Client: The target is a truncated form of Escherichia coli Antigen 43: MNTTLDNRGEQWVHGGGKAAGTIINQDGYQTIKHGGLATGTIVNTGAEGGPESENVSSGQMVGGTAESTTINKNGRQVIWSSGMARDTLIYAGGDQTVHGEAHNTRLEGGNQYVHNGGTATETLINRDGWQVIKEGGTCRAYHHQPERKAAGECRR

The starting nanobody, numbered sequentially along its chain, is: QVQLVESGGGLVQAGGSLRLSCAASGRISRIIYMGWFRQAPGKEREFVAVVDTGDGFADYAHSVKGRFTISRDNAKNTVYLQMNSLKPEDTAVYYCAVYVFDRSRGFREYWGQGTQVTVSS

The two are predicted to dock like this:
């Protein structure tokens, strides 16, 4: 069930399809189409490319559902308007772009960008992580644990 | 290596329509997604719409859903944005974006130079 995408590999998860434990290395990408599900994907460092206008990253493109994705340095998760990601873990140098829904994202130095129409719920922001709520983006910080006073914060 | 040329922008009255097109040329292996973003003066670039070139599934920003339609012609490597019921808030430079994959360069995104859309009240 585990798949490793080395040397610019690609994986497509079609509607009704499932992938588990995919590892994306070196400019590879995974596309989760509507109705597809990927769990436990690890997005590792991509190679740096040309000018800034030609951004390069190892990436997960989410039109369906992504669960428990880990985004490492220079990795990127993009959640389209129909997509949803839950329990994403993002380390320094990685980022998440939210046009759809992101639930329970944990920023361990990584960044989350919530765009117009996007919603981020229960984002936990640890040291050096950054949540950016753009015009029209929605952040719902939510915490319901009596013994813990601080919930994730919506920051601009 | 990949060139994107937008066209179809212009000045239009509120309630009117415009159709943008963007043709990709150059060294193109496989286009995965084509899309549109826009940037109004003093604002950051924002997502408008994207289409999956394989199955044609389209996704839209909430602010344009129901008014804008994205489509593509894979044979011409061209993406279109039909913009109906235009509002002054739609005034922006519209940028084409193309997401490409090939084994020599991996996953890449490319941007056009933009076309101005101005909606007057």
């Amino acid at each position: 069930m585990n798949t490793t995408l080395d040397n610019r590999g690609e994986q497509w998860v079609h509607g009704g399809g499932k992938a588990a434990g995919t590892i994306i290395n070196q400019d590879g990408y995974q596309t989760i189409k509507h109705g597809g599900l990927a769990t436990g994907t690890i997005v590792n460092t991509g190679a740096e490319g040309g000018p800034e206008s030609e951004n390069v990253s190892s990436g997960q493109m989410v039109g369906g559902t992504a669960e428990s994705t880990t985004i490492n340095k220079n990795g990127r998760q993009v959640i389209w308007s129909s997509g949803m990601a839950r329990d994403t873990l993002i380390y320094a140098g990685g980022d998440q772009t939210v046009h759809g829904e992101a639930h329970n994202t944990r920023l361990e130095g990584g960044n989350q960008y919530v765009h117009n129409g996007g919603t981020a719920t229960e984002t936990l922001i640890n040291r050096d992580g950054w949540q950016v709520i753009k015009e029209g983006g929605t952040c719902r910080a939510y915490h319901h644990q009596p013994e813990r006073k601080a919930a994730g914060e919506c920051r601009r | 290596q990949v060139q994107l040329v937008e066209s179809g922008g212009g000045l239009v009255q509120a309630g009117g329509s415009l159709r943008l097109s963007c043709a990709a040329s150059g060294r193109i292996s496989r286009i995965i997604y084509m899309g549109w973003f826009r940037q109004a003066p003093g604002k950051e670039r924002e997502f408008v719409a994207v289409v999956d070139t394989g199955d044609g599934f389209a996704d839209y920003a909430h602010s344009v859903k129901g008014r804008f339609t994205i489509s593509r012609d894979n044979a011409k490597n061209t993406v279109y944005l039909q913009m109906n019921s235009l509002k002054p808030e739609d005034t922006a430079v519209y940028y084409c974006a193309v997401y490409v994959f090939d084994r020599s360069r991996g996953f890449r995104e490319y941007w056009g130079q933009g076309t101005q859309v101005t909606v007057s009240s």

Consultant: All the structures and outcomes here are computed, not measured in an experiment.

Client: Would Tyr33Ile with Phe101Leu help or hurt the nanobody's interaction with the target?

Consultant: Hurt, and badly, the prediction says. In the starting binder, Tyr33 in CDR1 rests against target Thr31 and Met61, while Phe101 in CDR3 meets target Arg8, Glu10 and Tyr29. This candidate has no reliable docking position. Smaller aliphatic side chains may not cover what the rings do, though neither change is isolated.

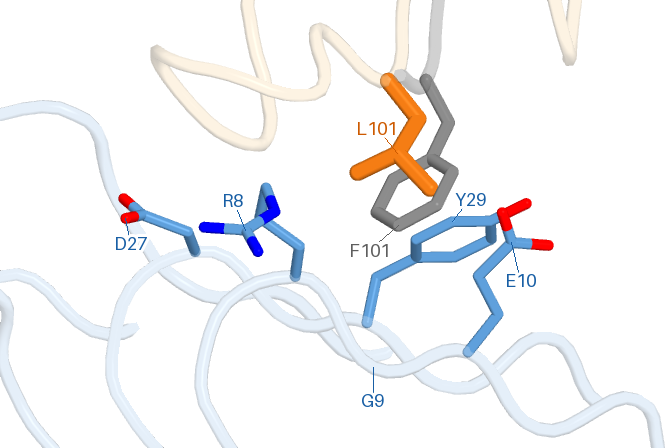
Phe101Leu is shown near target Arg8, Glu10 and Tyr29, with the old side chain gray, the new one orange and target residues blue. Throughout, dashed lines are the polar contacts of just the one model drawn; the text counts only contacts that most of the models share.

Client: Is binding up, down or flat after Arg108Asn?

Consultant: Down, as modelled. Arg108 in CDR3 lies against target Val56, and with asparagine the binder's placement becomes uncertain. The shorter, neutral side chain may lack the reach or charge this site favors. The starting sequence remains the working design.

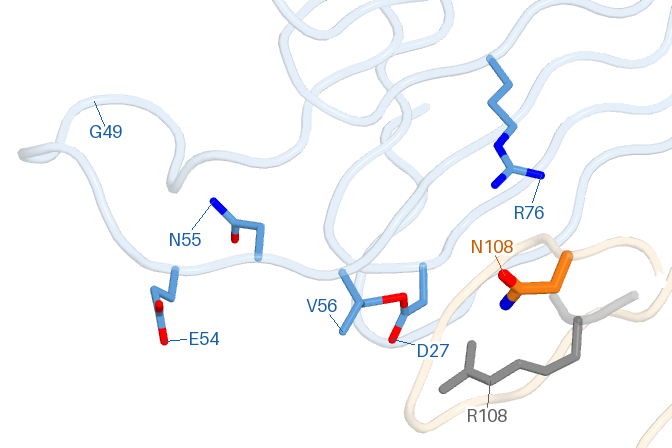
Arg108Asn is shown with target Asp27, Asn55, Val56 and Arg76.

Client: Do Arg103Met and Gly106Tyr together strengthen or weaken the complex?

Consultant: They are predicted to weaken it greatly. Both CDR3 residues only graze target Arg8, and Gly106 also brushes target Asp27, so lost contacts hardly explain why no convincing complex forms. Tyrosine might crowd the loop or restrict its shape, but the methionine could also be responsible.

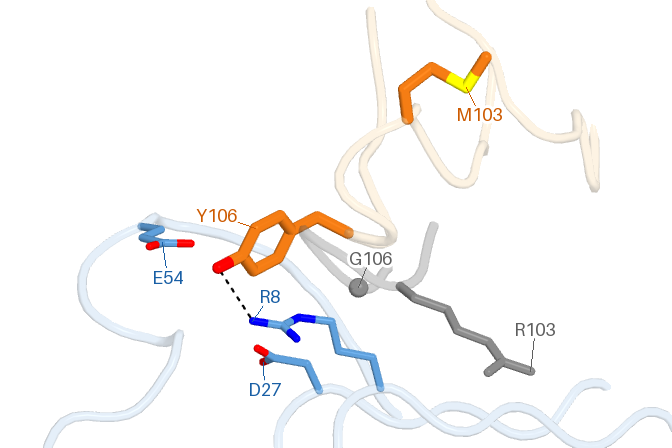
Arg103Met and Gly106Tyr appear beside target Arg8, Asp27 and Glu54.

Client: How does Asp102Ser alter the way the binder recognises the target?

Consultant: Predicted recognition improves, and this candidate becomes the working design. Aspartate and serine at this CDR3 position both make only glancing contact with target Arg8, so the contacts don't explain the benefit.

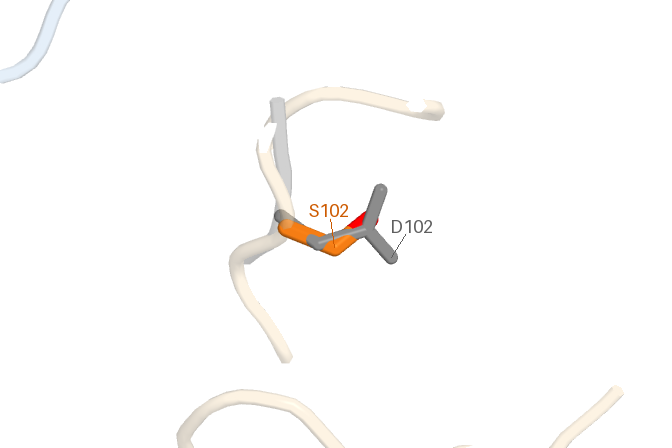
Asp102Ser is shown with no target residue close enough to draw.

Client: Would Gly54Glu be a gain or a loss for binding?

Consultant: A computed gain. Gly54 in CDR2 scarcely reaches target Lys33, whereas glutamate forms a salt bridge with it and leans against target Trp12. Binder Tyr99 also picks up contact with target Met61. An acidic side chain long enough to reach the lysine probably accounts for the improvement. Glu54 joins Ser102 in the working design.

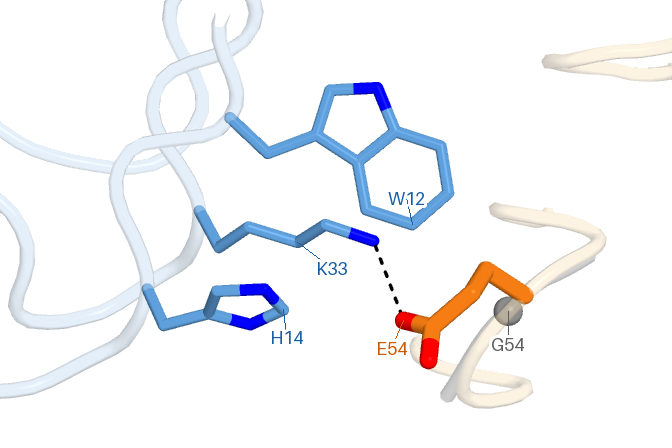
Gly54Glu is shown with target Trp12, His14 and Lys33.

Client: How would you rate Ser29Gly: helpful, harmful or neutral?

Consultant: About neutral in the prediction. Neither residue at this CDR1 position keeps a consistent contact with the target, so there seems little to lose with the side chain. The working design keeps serine.

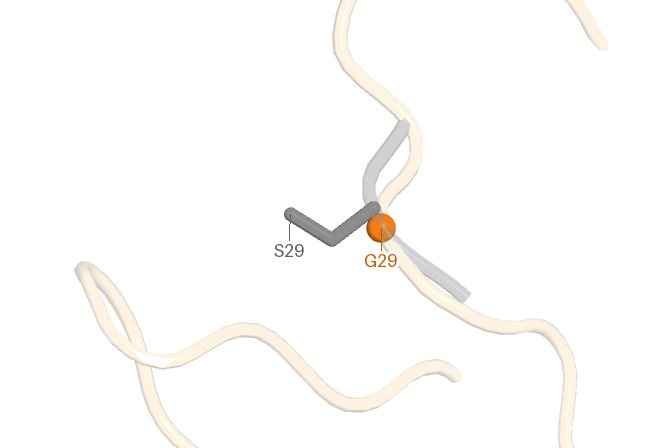
Ser29Gly appears without any target residue near enough to draw.

Client: Would Tyr99Phe with Arg108Phe help or hurt?

Consultant: They are expected to hurt severely. In the working design's CDR3, Tyr99 touches target Met61 and Trp80, and Arg108 now forms a salt bridge with target Asp27 besides touching Val56. Phe99 keeps only Trp80, and Phe108 holds no lasting contact.

Binder Arg30 gains contact with target Trp12, but two hydrogen bonds disappear: binder Tyr33 to target Thr31, and the backbone link from binder Phe107 to target Asp27. Losing the charge pair is a plausible cause, though the missing tyrosine hydroxyl may also matter.

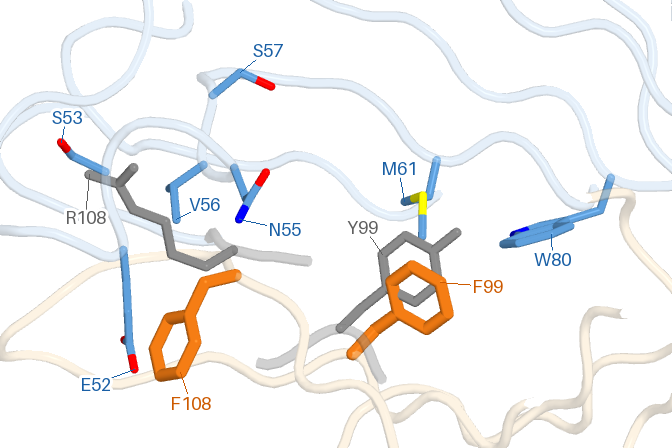
Tyr99Phe and Arg108Phe are shown with target Asn55, Val56, Met61 and Trp80.

Client: Up, down or flat: where does binding go with Tyr33Trp?

Consultant: Far down, by prediction. Binder Tyr33 hydrogen-bonds to target Thr31 and sits against Met61 and Trp80. Tryptophan still touches Thr31 and Met61, but loses the hydrogen bond and Trp80. Binder Phe107 and Arg108 also lose their bonds to target Asp27.

New contacts from binder Glu44, Glu46 and Asp55 to target Lys134, Asn116 and Lys33, respectively, don't compensate. The site seems to favor tyrosine's size and hydroxyl over a larger ring.

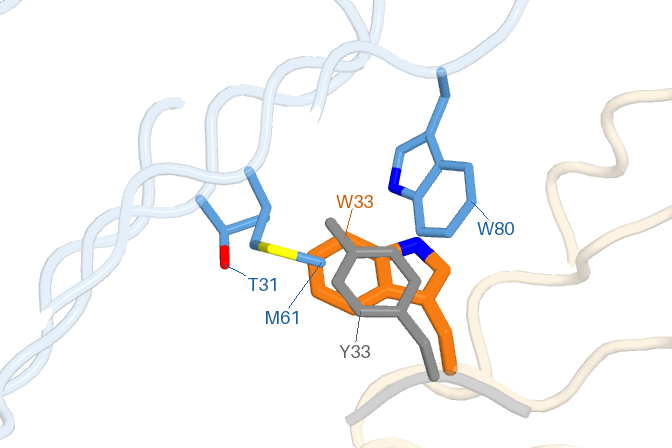
Tyr33Trp is shown among target Thr31, Met61 and Trp80.

Client: Does Ser29Gly combined with Asp55Thr strengthen or weaken the complex?

Consultant: It strengthens the modelled complex, and both changes enter the working design. Gly29 still has no regular partner, and Thr55 in CDR2 only skims target Lys33, as aspartate does. The gains lie elsewhere: binder Arg30 meets target Trp12, and binder Glu54 and Asp59 add hydrogen bonds to target His14 and Ser81, respectively.

Since Ser29Gly alone is neutral, Asp55Thr or the combination is the likely cause. Removing a negative charge from this acidic loop may let its neighbors settle better.

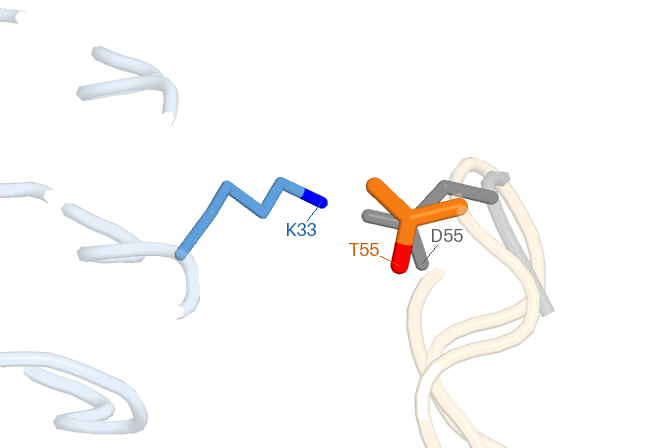
Asp55Thr is shown beside target Lys33.

Client: How do Asp52Trp and Glu54Leu together alter recognition?

Consultant: Predicted recognition worsens sharply. Both CDR2 acids form salt bridges with target Lys33, and Glu54 also engages target Trp12 and His14. The candidate cannot be placed dependably. Hydrophobic replacements presumably leave the lysine without its charge partners, and tryptophan may add crowding, but their shares can't be separated.

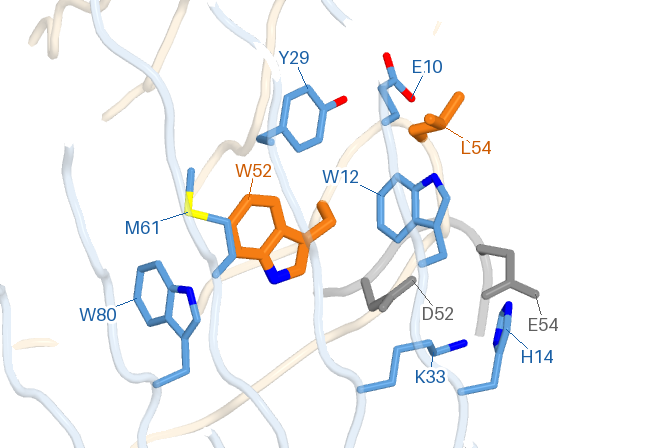
Asp52Trp and Glu54Leu appear with target Trp12, His14 and Lys33.

Client: Would Arg108Pro be a gain or a loss?

Consultant: A large predicted loss. Binder Arg108 pairs with target Asp27 and now lies along target Asn55. With proline, no clear binding arrangement emerges. Proline removes the charge and constrains the backbone, and either could unsettle CDR3. A need for arginine's long, positive side chain would also fit the asparagine and phenylalanine candidates.

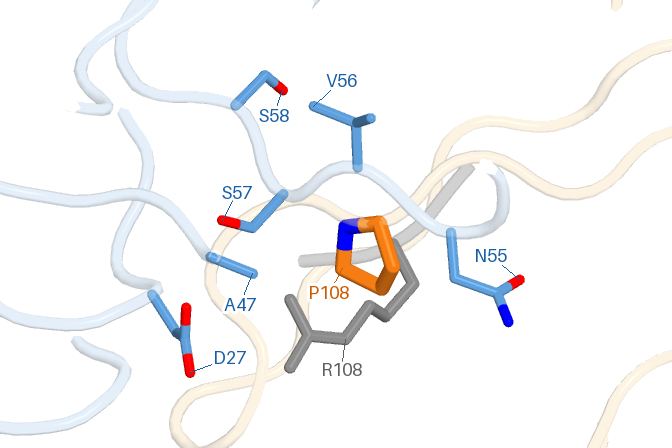
Arg108Pro is overlaid on the working design's pose near target Asp27, Asn55 and Val56.

Client: Rate Tyr33Leu with Gly106Asp: does it help, hurt or do neither?

Consultant: It hurts predicted binding greatly, leaving the docking uncertain. Leucine cannot reproduce Tyr33's hydrogen bond to target Thr31, and probably covers Met61 and Trp80 less well. Binder Gly106 sits at the fringe of target Arg8 and Asp27, where aspartate might repel Asp27 or strain the loop. Either change could be responsible.

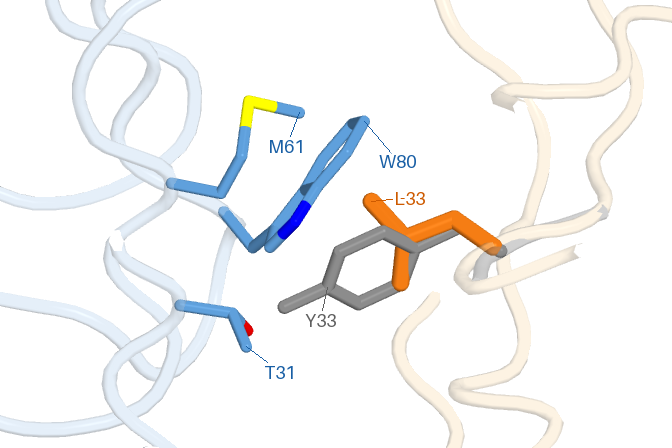
Tyr33Leu is overlaid on the working design's pose with target Thr31, Met61 and Trp80.

Client: Would Asp52Asn help or hurt the interaction?

Consultant: Hurt, by a wide computed margin. Binder Asp52 both nestles against target Lys33 and forms a salt bridge with it. Asparagine is nearly the same size but neutral, and yields no trustworthy complex. That suggests the charge itself matters, even with Glu54 still present.

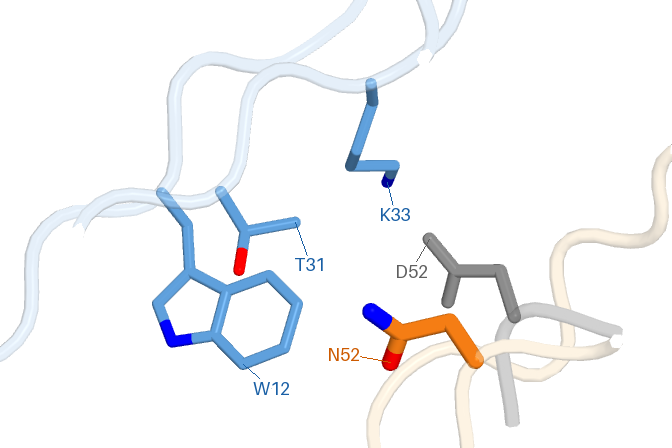
Asp52Asn is shown with target Trp12, Thr31 and Lys33.

Client: Does Val50Ala send binding up or down, or leave it flat?

Consultant: Steeply down in the model. Val50 in CDR2 presses against target Trp80, and the alanine candidate finds no well-defined position. A lone methyl group probably falls short of the ring, leaving a gap in the hydrophobic packing.

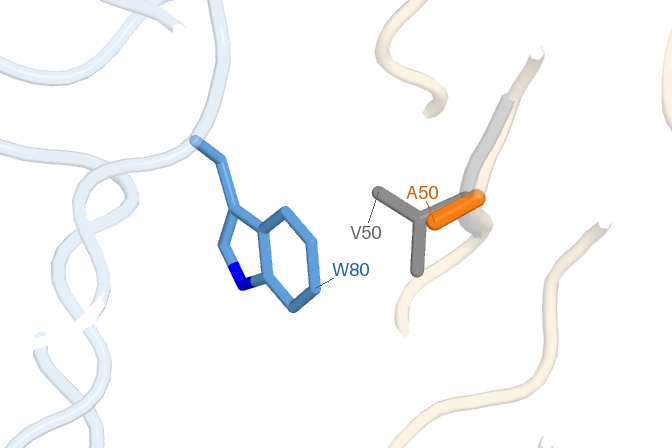
Val50Ala is overlaid on the working design's pose beside target Trp80.

Client: Does Asp59Leu strengthen or weaken the complex?

Consultant: It is expected to weaken it drastically. Asp59 in CDR2 lies against target Trp80 and hydrogen-bonds to target Ser81 and Ser82, including the latter's backbone. Leucine's side chain can accept no hydrogen bonds, which likely explains why this candidate's placement is unresolved.

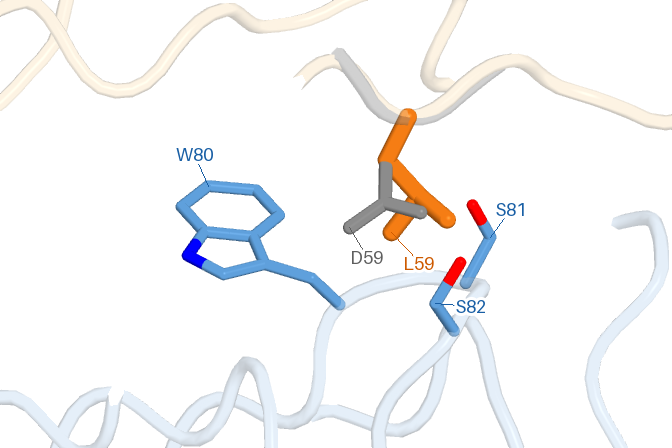
Asp59Leu is overlaid on the working design's pose near target Trp80, Ser81 and Ser82.

Client: How does recognition respond to Arg105Thr with Gly106Asn?

Consultant: It becomes far worse in the prediction, with no reliable bound arrangement. Both CDR3 residues make only faint contact with target Arg8 and Asp27, which doesn't explain the loss. Every candidate replacing Gly106 fares badly, suggesting the loop needs its small size or flexibility, but each carries a second change.

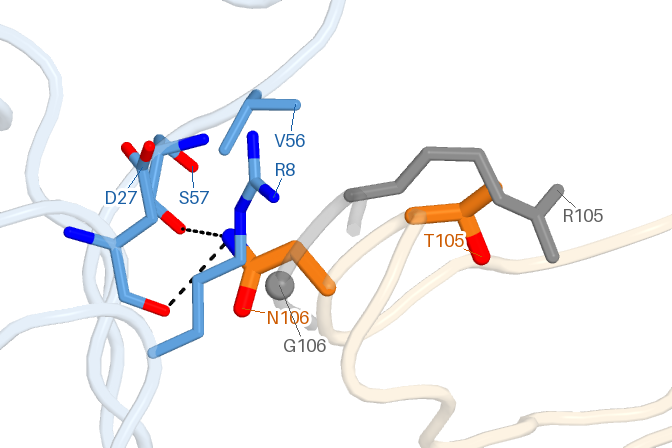
Arg105Thr and Gly106Asn are shown with target Arg8, Asp27, Val56 and Ser57.

Client: Which design comes out best overall?

Consultant: The working design carrying Ser29Gly, Gly54Glu, Asp55Thr and Asp102Ser. Its predicted binding is far better than the starting nanobody's, and its interface is modelled with confidence: QVQLVESGGGLVQAGGSLRLSCAASGRIGRIIYMGWFRQAPGKEREFVAVVDTETGFADYAHSVKGRFTISRDNAKNTVYLQMNSLKPEDTAVYYCAVYVFSRSRGFREYWGQGTQVTVSS

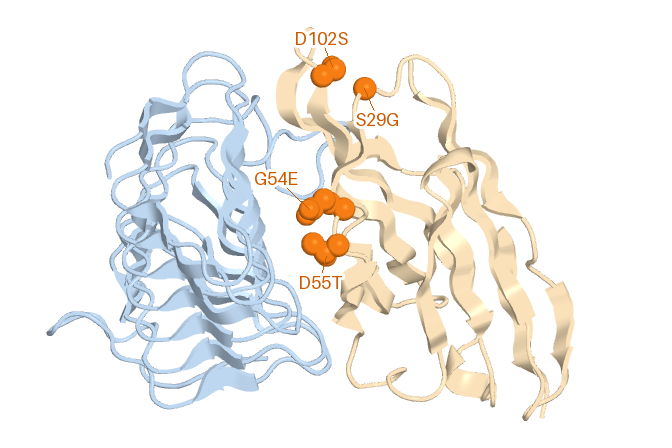
The whole final complex shows the target in pale blue and the binder in pale orange, with side chains that differ from the start as orange spheres.

Client: What does this target want from a binder?

Consultant: The predictions favor acidic side chains at binder positions 52 and 54 around target Lys33, and aspartate at 59 for target Ser81 and Ser82. They favor valine's hydrophobic bulk at 50 against target Trp80, tyrosine at 33 for target Thr31, Met61 and Trp80, and arginine at 108 for target Asp27. Binder Tyr99, Phe101 and Gly106 look worth keeping, although that evidence comes only from paired changes.

Acid is not favored everywhere: at binder positions 55 and 102, on the edge of the interface, the best design has small, neutral, polar residues. The predictions argue against removing the charges at 52, 59 or 108, shrinking Val50, or trading Tyr33 for a bulkier ring or, less certainly, an aliphatic side chain.